User: What chemical problem does this site on the Simkania CPBP family intramembrane metalloprotease pose for a nanobody?

Model: The site is largely helical and mixes greasy and aromatic side chains with scattered polar groups. A binder has to cover the nonpolar surface without leaving buried polar atoms unpaired. All structures and binding outcomes discussed here are computed predictions, not measurements.

User: These are the sequences, each numbered sequentially, with no antibody numbering scheme.

Target: MTTEVKDNFLQATFRPYFHVPTVRTVAIGLGIGAGALVTTYFCFESCPWFGKTFAGVELLPKTESKAILYGLGLVVGVVTPFFEESQHRAKLENPSHLDIGINSLFYGLISGLLPGSLELRVARVFLGTLTGLFFCAARVAADDVWAPAIAHTLCNLAALKSYF

Starting nanobody: QVKLEESGGGSVQTGGSLRLTCAASGRTPSITLMGWFRQAPGKEREFVSGIGWITGATGYADSVKGRFTISRDNAKNTVDLQMNSLKPEDTAIYYCAAIRAFGLPPYGGGYDYWGQGTQVTVSS

Backbone model:
Amino acid sequence: MTTEVKDNFLQATFRPYFHVPTVRTVAIGLGIGAGALVTTYFCFESCPWFGKTFAGVELLPKTESKAILYGLGLVVGVVTPFFEESQHRAKLENPSHLDIGINSLFYGLISGLLPGSLELRVARVFLGTLTGLFFCAARVAADDVWAPAIAHTLCNLAALKSYF
Amino acid sequence: QVKLEESGGGSVQTGGSLRLTCAASGRTPSITLMGWFRQAPGKEREFVSGIGWITGATGYADSVKGRFTISRDNAKNTVDLQMNSLKPEDTAIYYCAAIRAFGLPPYGGGYDYWGQGTQVTVSS
């Protein structure tokens, strides 16, 4: 007889990470994360519209406190990626190409709900869908939610580097 | 760590020309896009022009197309804005800006670095 243990919200959210990822999983996460970064780099390089559209958008609030800055950096750079990948990719097991497309588009559409002009929302939908495809690829390639979480974390940390 | 310094601003009469230069110095990690913004008194800062670091792709605000030309010099690590056929409405503080490579689009990724600005005044 097994005893059912009810997880609170935090335990349910992070339970998919309660194992040690393999070296292969980590390598996949880092490799696909780097691919997403390179792709994003060329989107901005090839289309100044993205630079125009994202002008003035801040990832972290301005603060003189280093403790607050590092705390916010940890949340946005690490905690948020792991939370989001648990919500979006943890249950994505043996997905079809259509499942991947729907997952990625849904992730992009949620990104477009963030406050901003119509142009900024459209840009967020496009780039969120694109990065979603990379994170789905990591999920499928590694069969482990650790891989997209690592890829996503790499992307967020790269975006935050200018603050530190 | 990246320092952007604008130069070339000043006063000119309608129909005149000015050339702005932005020099990047200090620790210069990969930069994806450099560009120019301007801000007139009482108005929000607006995009003027941008150029991709590797591809050389250019973009212009509709208000300056055909009159302004952005270019860059990889050897000098500078970006220039040639402003021709200047109009009084071009009067503003012009800011150089740069985006660090590997911005994360879904949450942000705006320009990371800004210069101090240079005044351009176009008189009638």
């Amino acid at each position: 007889m097994t005893t059912e243990v009810k997880d609170n919200f935090l335990q349910a959210t992070f339970r998919p990470y309660f194992h040690v990822p393999t070296v292969r999983t980590v390598a996949i996460g880092l490799g696909i994360g780097a691919g997403a970064l390179v792709t994003t780099y060329f989107c901005f390089e090839s289309c100044p519209w993205f630079g125009k559209t994202f002008a003035g958008v801040e990832l972290l609030p301005k603060t003189e406190s280093k403790a607050i800055l590092y705390g916010l950096g940890l949340v946005v750079g690490v905690v948020t990626p792991f939370f989001e990948e648990s919500q979006h990719r943890a249950k994505l097991e043996n997905p079809s190409h259509l499942d991947i497309g729907i997952n990625s588009l849904f992730y992009g559409l949620i990104s477009g709900l963030l406050p901003g002009s119509l142009e900024l929302r459209v840009a967020r939908v496009f780039l969120g869908t694109l990065t979603g495809l990379f994170f789905c690829a990591a999920r499928v390639a590694a069969d482990d939610v650790w891989a997209p979480a690592i890829a996503h974390t790499l992307c967020n940390l790269a975006a935050l580097k200018s603050y530190f | 760590q990246v320092k952007l310094e604008e130069s070339g601003g000043g006063s000119v009469q309608t129909g005149g020309s000015l050339r702005l230069t932005c020099a990047a110095s200090g620790r210069t990690p990969s930069i994806t896009l450099m560009g120019w913004f301007r801000q007139a008194p009482g108005k929000e800062r607006e995009f003027v022009s941008g150029i991709g670091w590797i591809t050389g792709a250019t973009g212009y605000a509709d208000s300056v197309k055909g009159r302004f030309t952005i270019s860059r010099d990889n050897a000098k690590n500078t970006v220039d804005l040639q402003m021709n056929s200047l109009k009084p409405e071009d009067t503003a503080i012009y800011y150089c800006a740069a985006i660090r490579a590997f911005g994360l689009p879904p949450y942000g990724g705006g320009y990371d670095y800004w210069g101090q600005g240079t005044q351009v005044t176009v008189s009638s």

The first step is Thr32Tyr in CDR1, where the threonine rests against the target's Tyr41, Phe44 and Glu45. What happens?

Model: The mutation is predicted to be neutral, so the starting design remains the running best. The tyrosine only grazes the target's Tyr41 and Glu45, so its ring seems to add little.

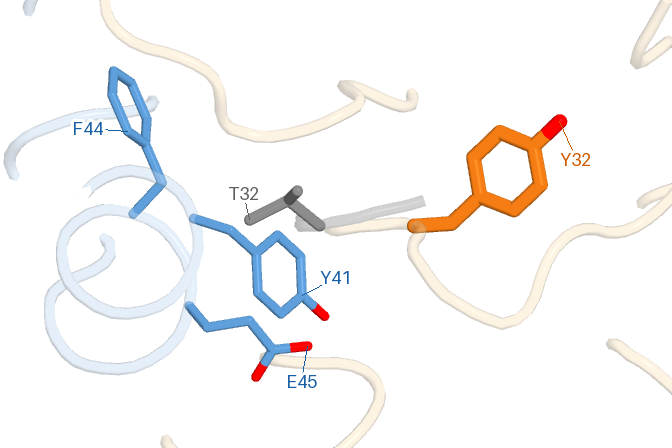
Thr32Tyr beside the target's Tyr41, Phe44 and Glu45, with the old side chain gray, the new one orange and target residues blue. Each close-up shows one of several predicted models, with close polar atoms joined by dashes; the text follows the consensus of the predictions, so the two can differ.

User: What about Thr32Val together with Asp112Pro? That CDR3 aspartate just brushes the target's Ser162.

Model: Predicted affinity falls, and the pair is dropped. The complex cannot be modelled with confidence, so neither new contacts nor blame can be assigned.

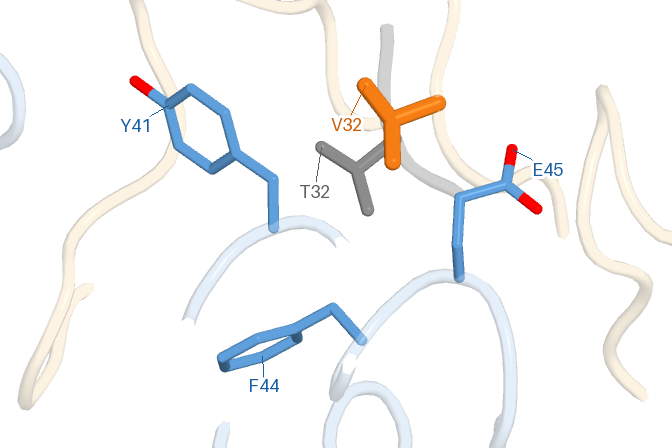
The Thr32Val site with the target's Tyr41, Phe44 and Glu45.

User: Next come Tyr107Leu and Tyr111Asn in CDR3. The binder's Tyr107 skims target residues including Leu59, Leu114 and Arg124, while its Tyr111 lies on the target's Gly51 and Ala55.

Model: Computed binding goes up, and both mutations enter the running best. Leu107 packs against the target's Leu59 and Leu114. Asn111 meets the target's Ser162 and Tyr163, hydrogen bonding to the serine through backbone, and the binder's Gly110 gains a backbone bond with the target's Val57. Smaller residues may let the loop settle, though this step cannot divide the credit.

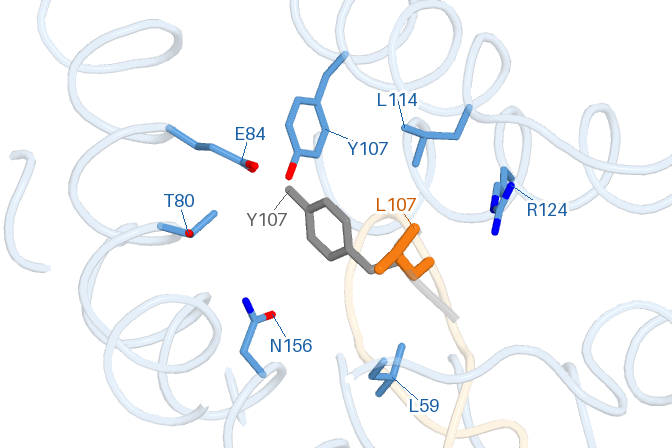
Tyr107Leu among target residues including Leu59, Leu114 and Arg124.

User: And Asp112Ala? The aspartate now hydrogen bonds to the backbone of the target's Gly56.

Model: The predicted effect is positive, and alanine is carried forward. It sits against the target's Ala55, while the binder's Ile99, Phe102 and Leu104 find new packing and a few other contacts lapse. A methyl group plausibly suits this spot better than a carboxylate, which is costly to strip of water.

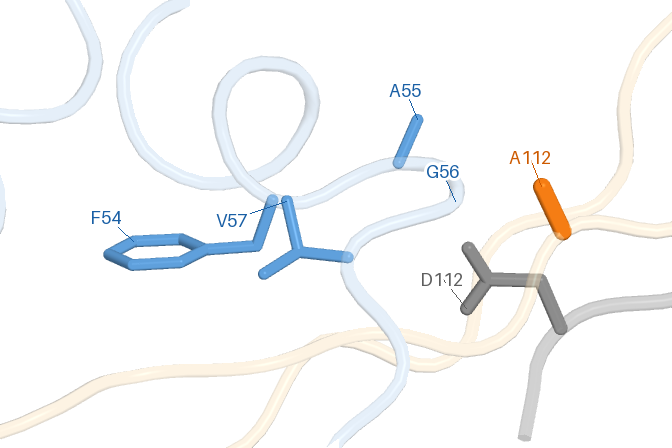
Asp112Ala beside the target's Phe54, Ala55, Gly56 and Val57.

User: What if that alanine, touching the target's Ala55, grows through Ala112Tyr?

Model: The variant is inferior by the score, so alanine stays. Tyrosine covers the target's Ala55 and Gly56 and bonds to the backbone of Lys52, but the binder's Ile99 and Leu104 lose packing. The ring may earn its contacts by displacing the rest of the loop.

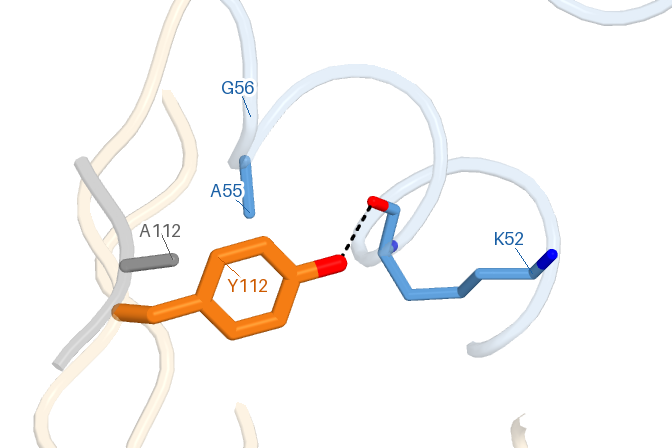
Ala112Tyr with the target's Lys52, Ala55 and Gly56.

User: The binder's Gly109 makes only glancing contact with the target's Phe54, Val57 and Leu59. How does Gly109Met fare?

Model: Computed binding goes down, and glycine is kept. Methionine reaches the target's Leu59, but the binder's Phe102 loses that same partner, and Pro106 loses a backbone bond to the target's Ser111. The side chain seems to compete for surface already in use.

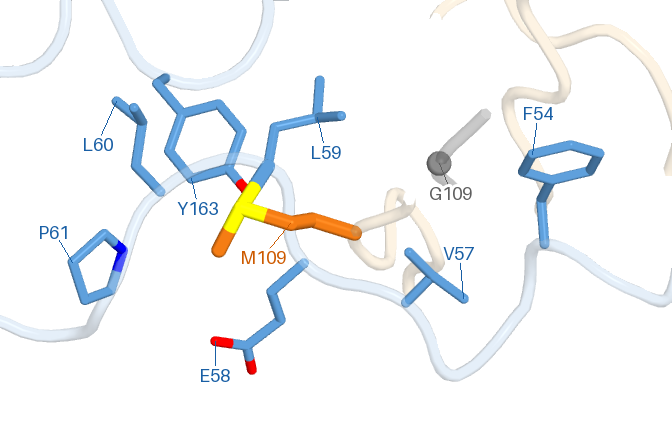
Gly109Met near the target's Phe54, Val57 and Leu59.

User: Then Pro105Leu. The proline nestles among the target's Tyr107, Thr131, Phe135, His152 and Cys155, with backbone hydrogen bonds to Tyr107 and His152.

Model: Predicted affinity falls sharply, leaving the running best unchanged. Leucine gives up those contacts and merely grazes the target's Asn156. The pocket probably needs a compact shape, which hydrophobicity alone cannot supply.

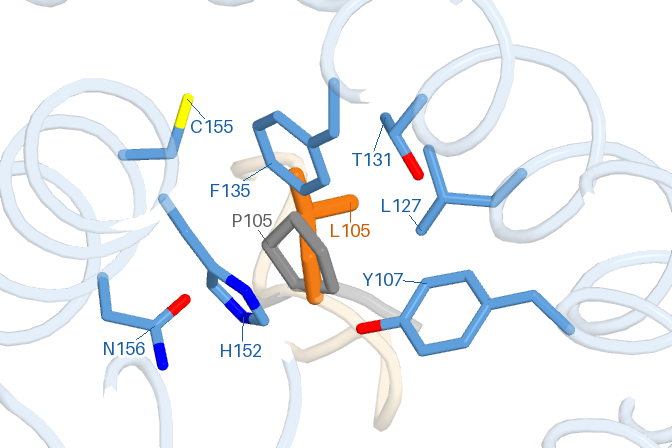
Pro105Leu at the target's Tyr107, Thr131, Phe135, His152 and Cys155.

User: How about Gly103Pro? This binder glycine lightly touches the target's Phe44, Leu127, Cys155 and Ala159.

Model: It is predicted to be strongly beneficial and joins the running best. The ring packs against the target's Leu37, Thr40, Tyr41 and Phe44. Elsewhere, the binder's Leu107 gains a backbone bond to the target's Arg124, and Asn111 bonds to the target's Tyr163. Proline likely fills a vacant nonpolar patch while stiffening the loop, reducing the entropy lost on binding.

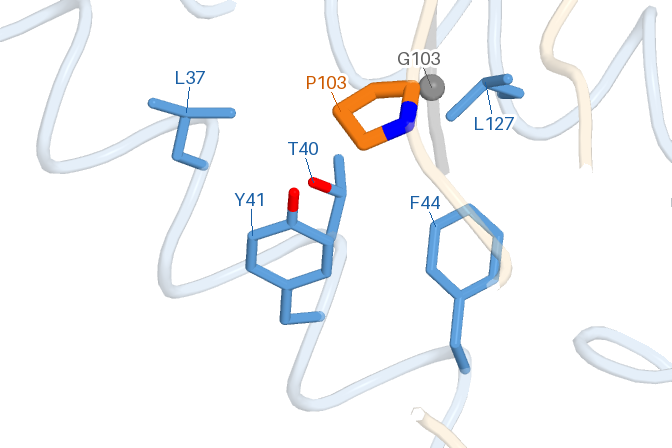
Gly103Pro with the target's Leu37, Thr40, Tyr41, Phe44 and Leu127.

User: The binder's Pro105 still occupies its pocket by the target's Tyr107 and His152. What does Pro105Ala do?

Model: The predicted effect is negative, so proline remains. Alanine keeps the target's Thr131, Phe135 and His152 and makes backbone bonds to His152 and Asn156, but loses Tyr107 and Cys155. With both larger and smaller replacements faring worse, the ring's shape and rigidity appear to matter.

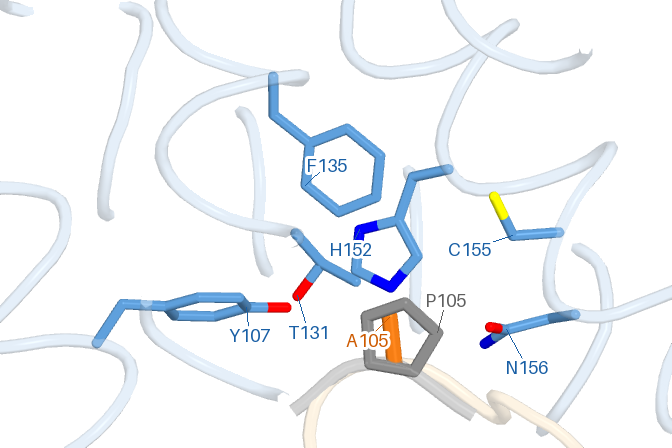
Pro105Ala among the target's Tyr107, Thr131, Phe135, His152, Cys155 and Asn156.

User: Consider Gly108Ser, where the binder's glycine skirts the target's Phe54, Val57, Arg124 and Leu127.

Model: Computed binding drops steeply, and the mutation is discarded. Serine presses on the target's Phe54 and Leu127, while the binder's Arg100 loses its bond to the target's Ser162, and Ala101 and Pro105 lose packing. A hydroxyl may be unwelcome between greasy residues, or the turn may need backbone angles that favor glycine.

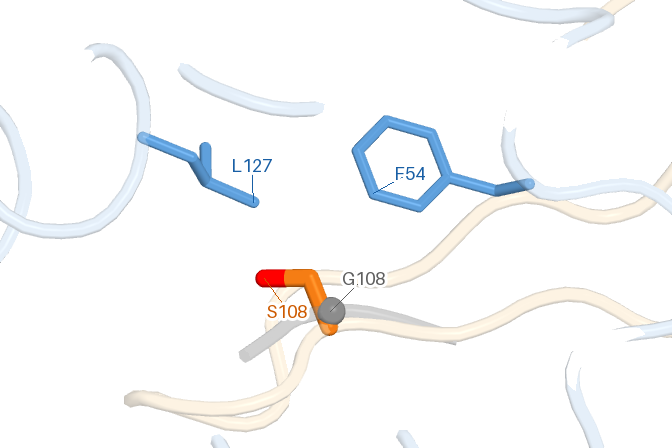
Gly108Ser beside the target's Phe54 and Leu127.

User: Asn111Tyr restores the original residue. The asparagine currently hydrogen bonds to the target's Glu58, Ser162 and Tyr163.

Model: The reversion is predicted to be deleterious, and asparagine stays. Tyrosine only brushes the target's Phe54, Ala55, Gly56 and Ser162, and the binder's Arg100 loses its bonds to the target's Ala158, Ala159 and Ser162. This isolates a contribution from Asn111 in the present design, probably as part of a shared polar network.

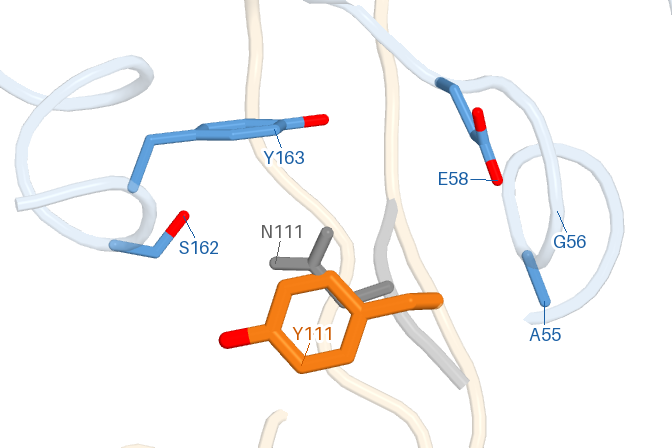
Asn111Tyr with the target's Ala55, Gly56, Glu58, Ser162 and Tyr163.

User: What about Thr32Arg? The threonine now leans on the target's Phe44.

Model: Predicted affinity falls, so threonine is retained. Arginine forms a salt bridge with the target's Glu45 and packs along Tyr41 and Phe44, yet the binder's Arg100 and Asn111 lose hydrogen bonds. The new ion pair apparently fails to repay that disturbance in CDR3.

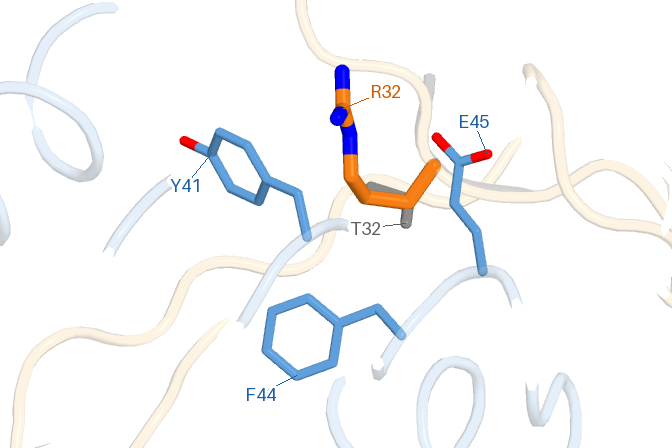
Thr32Arg beside the target's Tyr41, Phe44 and Glu45.

User: The binder's Leu107 contacts the target's Ser111 and Leu114, and its backbone bonds to Arg124. What follows from Leu107Ala?

Model: Computed binding is essentially unchanged, and the running best keeps leucine. Alanine loses the packing but preserves the Arg124 bond, and the binder's Pro106 gains a backbone bond with the target's Gly128. The main chain may matter more here than the side chain.

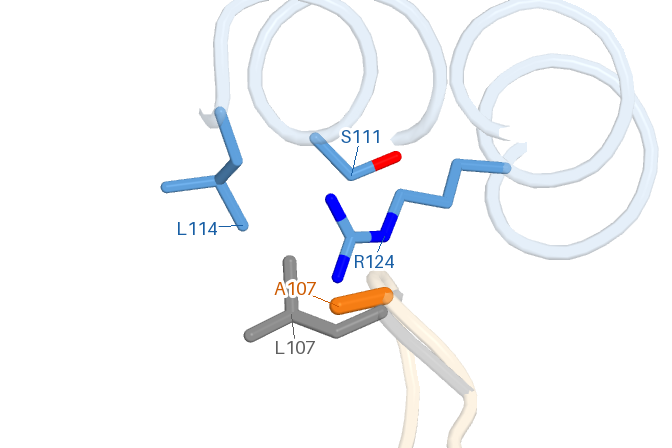
Leu107Ala near the target's Ser111, Leu114 and Arg124.

User: And Thr58Val in CDR2, where threonine scarcely reaches the target's Pro48?

Model: The predicted effect is negligible, and it is not adopted. Valine touches Pro48 just as lightly, consistent with a position on the interface's fringe.

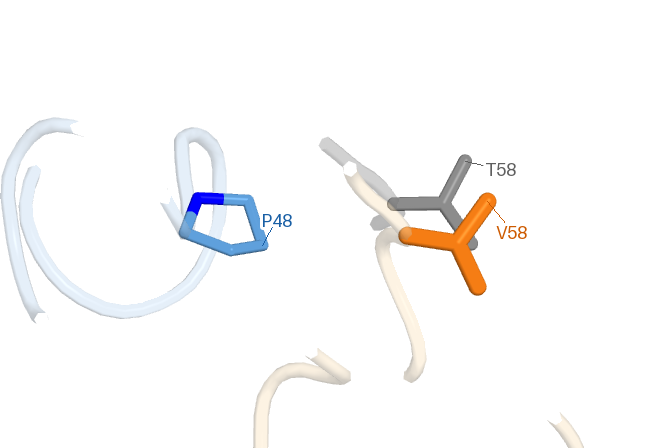
Thr58Val near the target's Pro48.

User: Now Leu107Phe with Gly110Leu. Leu107 still meets the target's Ser111, Leu114 and Arg124, and Gly110 makes backbone-to-backbone bonds with the target's Phe54, Gly56 and Val57.

Model: This pair is far inferior by the score and is set aside. Phe107 packs against the target's Val76 and Leu114 and keeps the Arg124 bond. Leu110 touches the target's Phe54 but forfeits the backbone bonds, and the binder's Ile99 and Ala101 lose packing. The broken backbone pairing is a plausible cause, although neither mutation is tested alone.

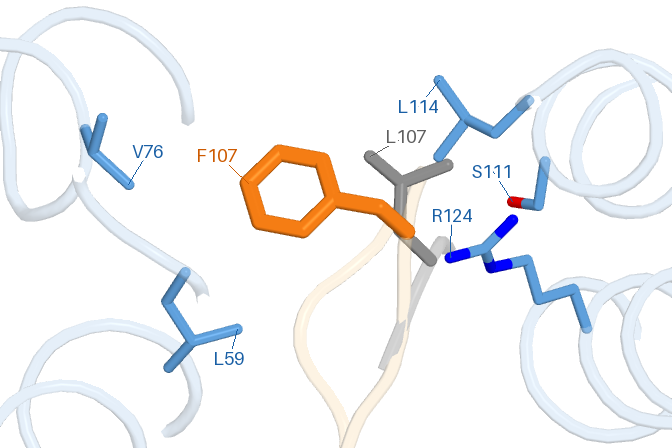
Leu107Phe among the target's Leu59, Val76, Ser111, Leu114 and Arg124.

User: What about Ile54Val with Gly110Asp? The binder's Ile54 packs against the target's Glu45 and bonds to it through backbone, while Gly110 pairs with the same target loop as before.

Model: The pair is predicted to be strongly deleterious and is rejected. No reliable binding geometry emerges, so contacts cannot explain it. Aspartate might crowd the loop or repel the target's Glu58, but the valine could also contribute.

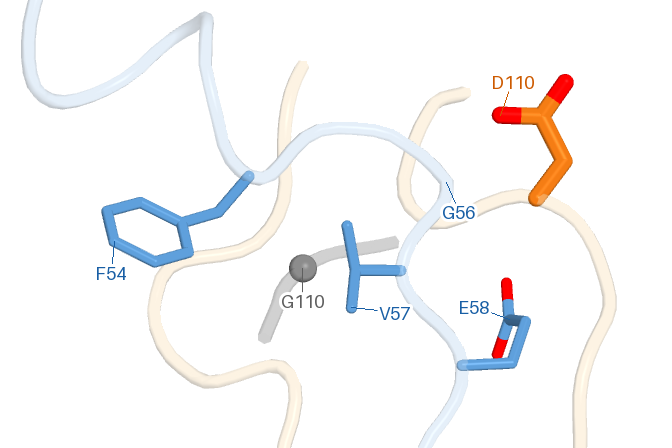
Gly110Asp laid onto the earlier design's pose, with the target's Phe54, Gly56, Val57 and Glu58.

User: Which design is best overall?

Model: The one carrying Gly103Pro, Tyr107Leu, Tyr111Asn and Asp112Ala. Its predicted binding is far better than the starting nanobody's, and its interface is confidently modelled.

Final sequence: QVKLEESGGGSVQTGGSLRLTCAASGRTPSITLMGWFRQAPGKEREFVSGIGWITGATGYADSVKGRFTISRDNAKNTVDLQMNSLKPEDTAIYYCAAIRAFPLPPLGGGNAYWGQGTQVTVSS

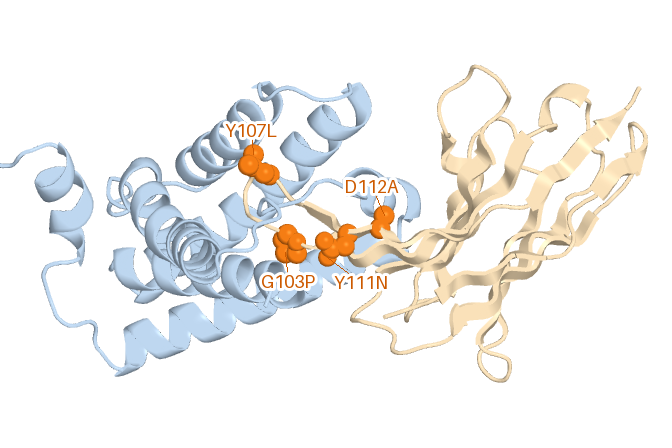
The final complex, with the target pale blue, the binder pale orange and side chains that differ from the start as orange spheres.

User: So what does this target want from a binder?

Model: The predictions favor a compact, closely fitted CDR3. They favor proline at binder position 103, against the target's Leu37, Thr40, Tyr41 and Phe44, and at 105, in the pocket around the target's Tyr107 and His152. Glycine is preferred at 108 and 109, and probably at 110, which pairs with the target's backbone but was only changed alongside other mutations.

On the polar side, the binder's Asn111 bonds to the target's Glu58, Ser162 and Tyr163, and its Arg100 to the target's Ala158, Ala159 and Ser162. CDR2 residues 53 to 55 hold the target's Glu45 through backbone hydrogen bonds. Position 112 does best with alanine, while 107 accepts leucine or alanine.

The predictions argue against tyrosine at 111 or 112, arginine at 32, and side chains added to the glycine stretch. A new contact is unlikely to help here if it costs the loop the ones it already makes.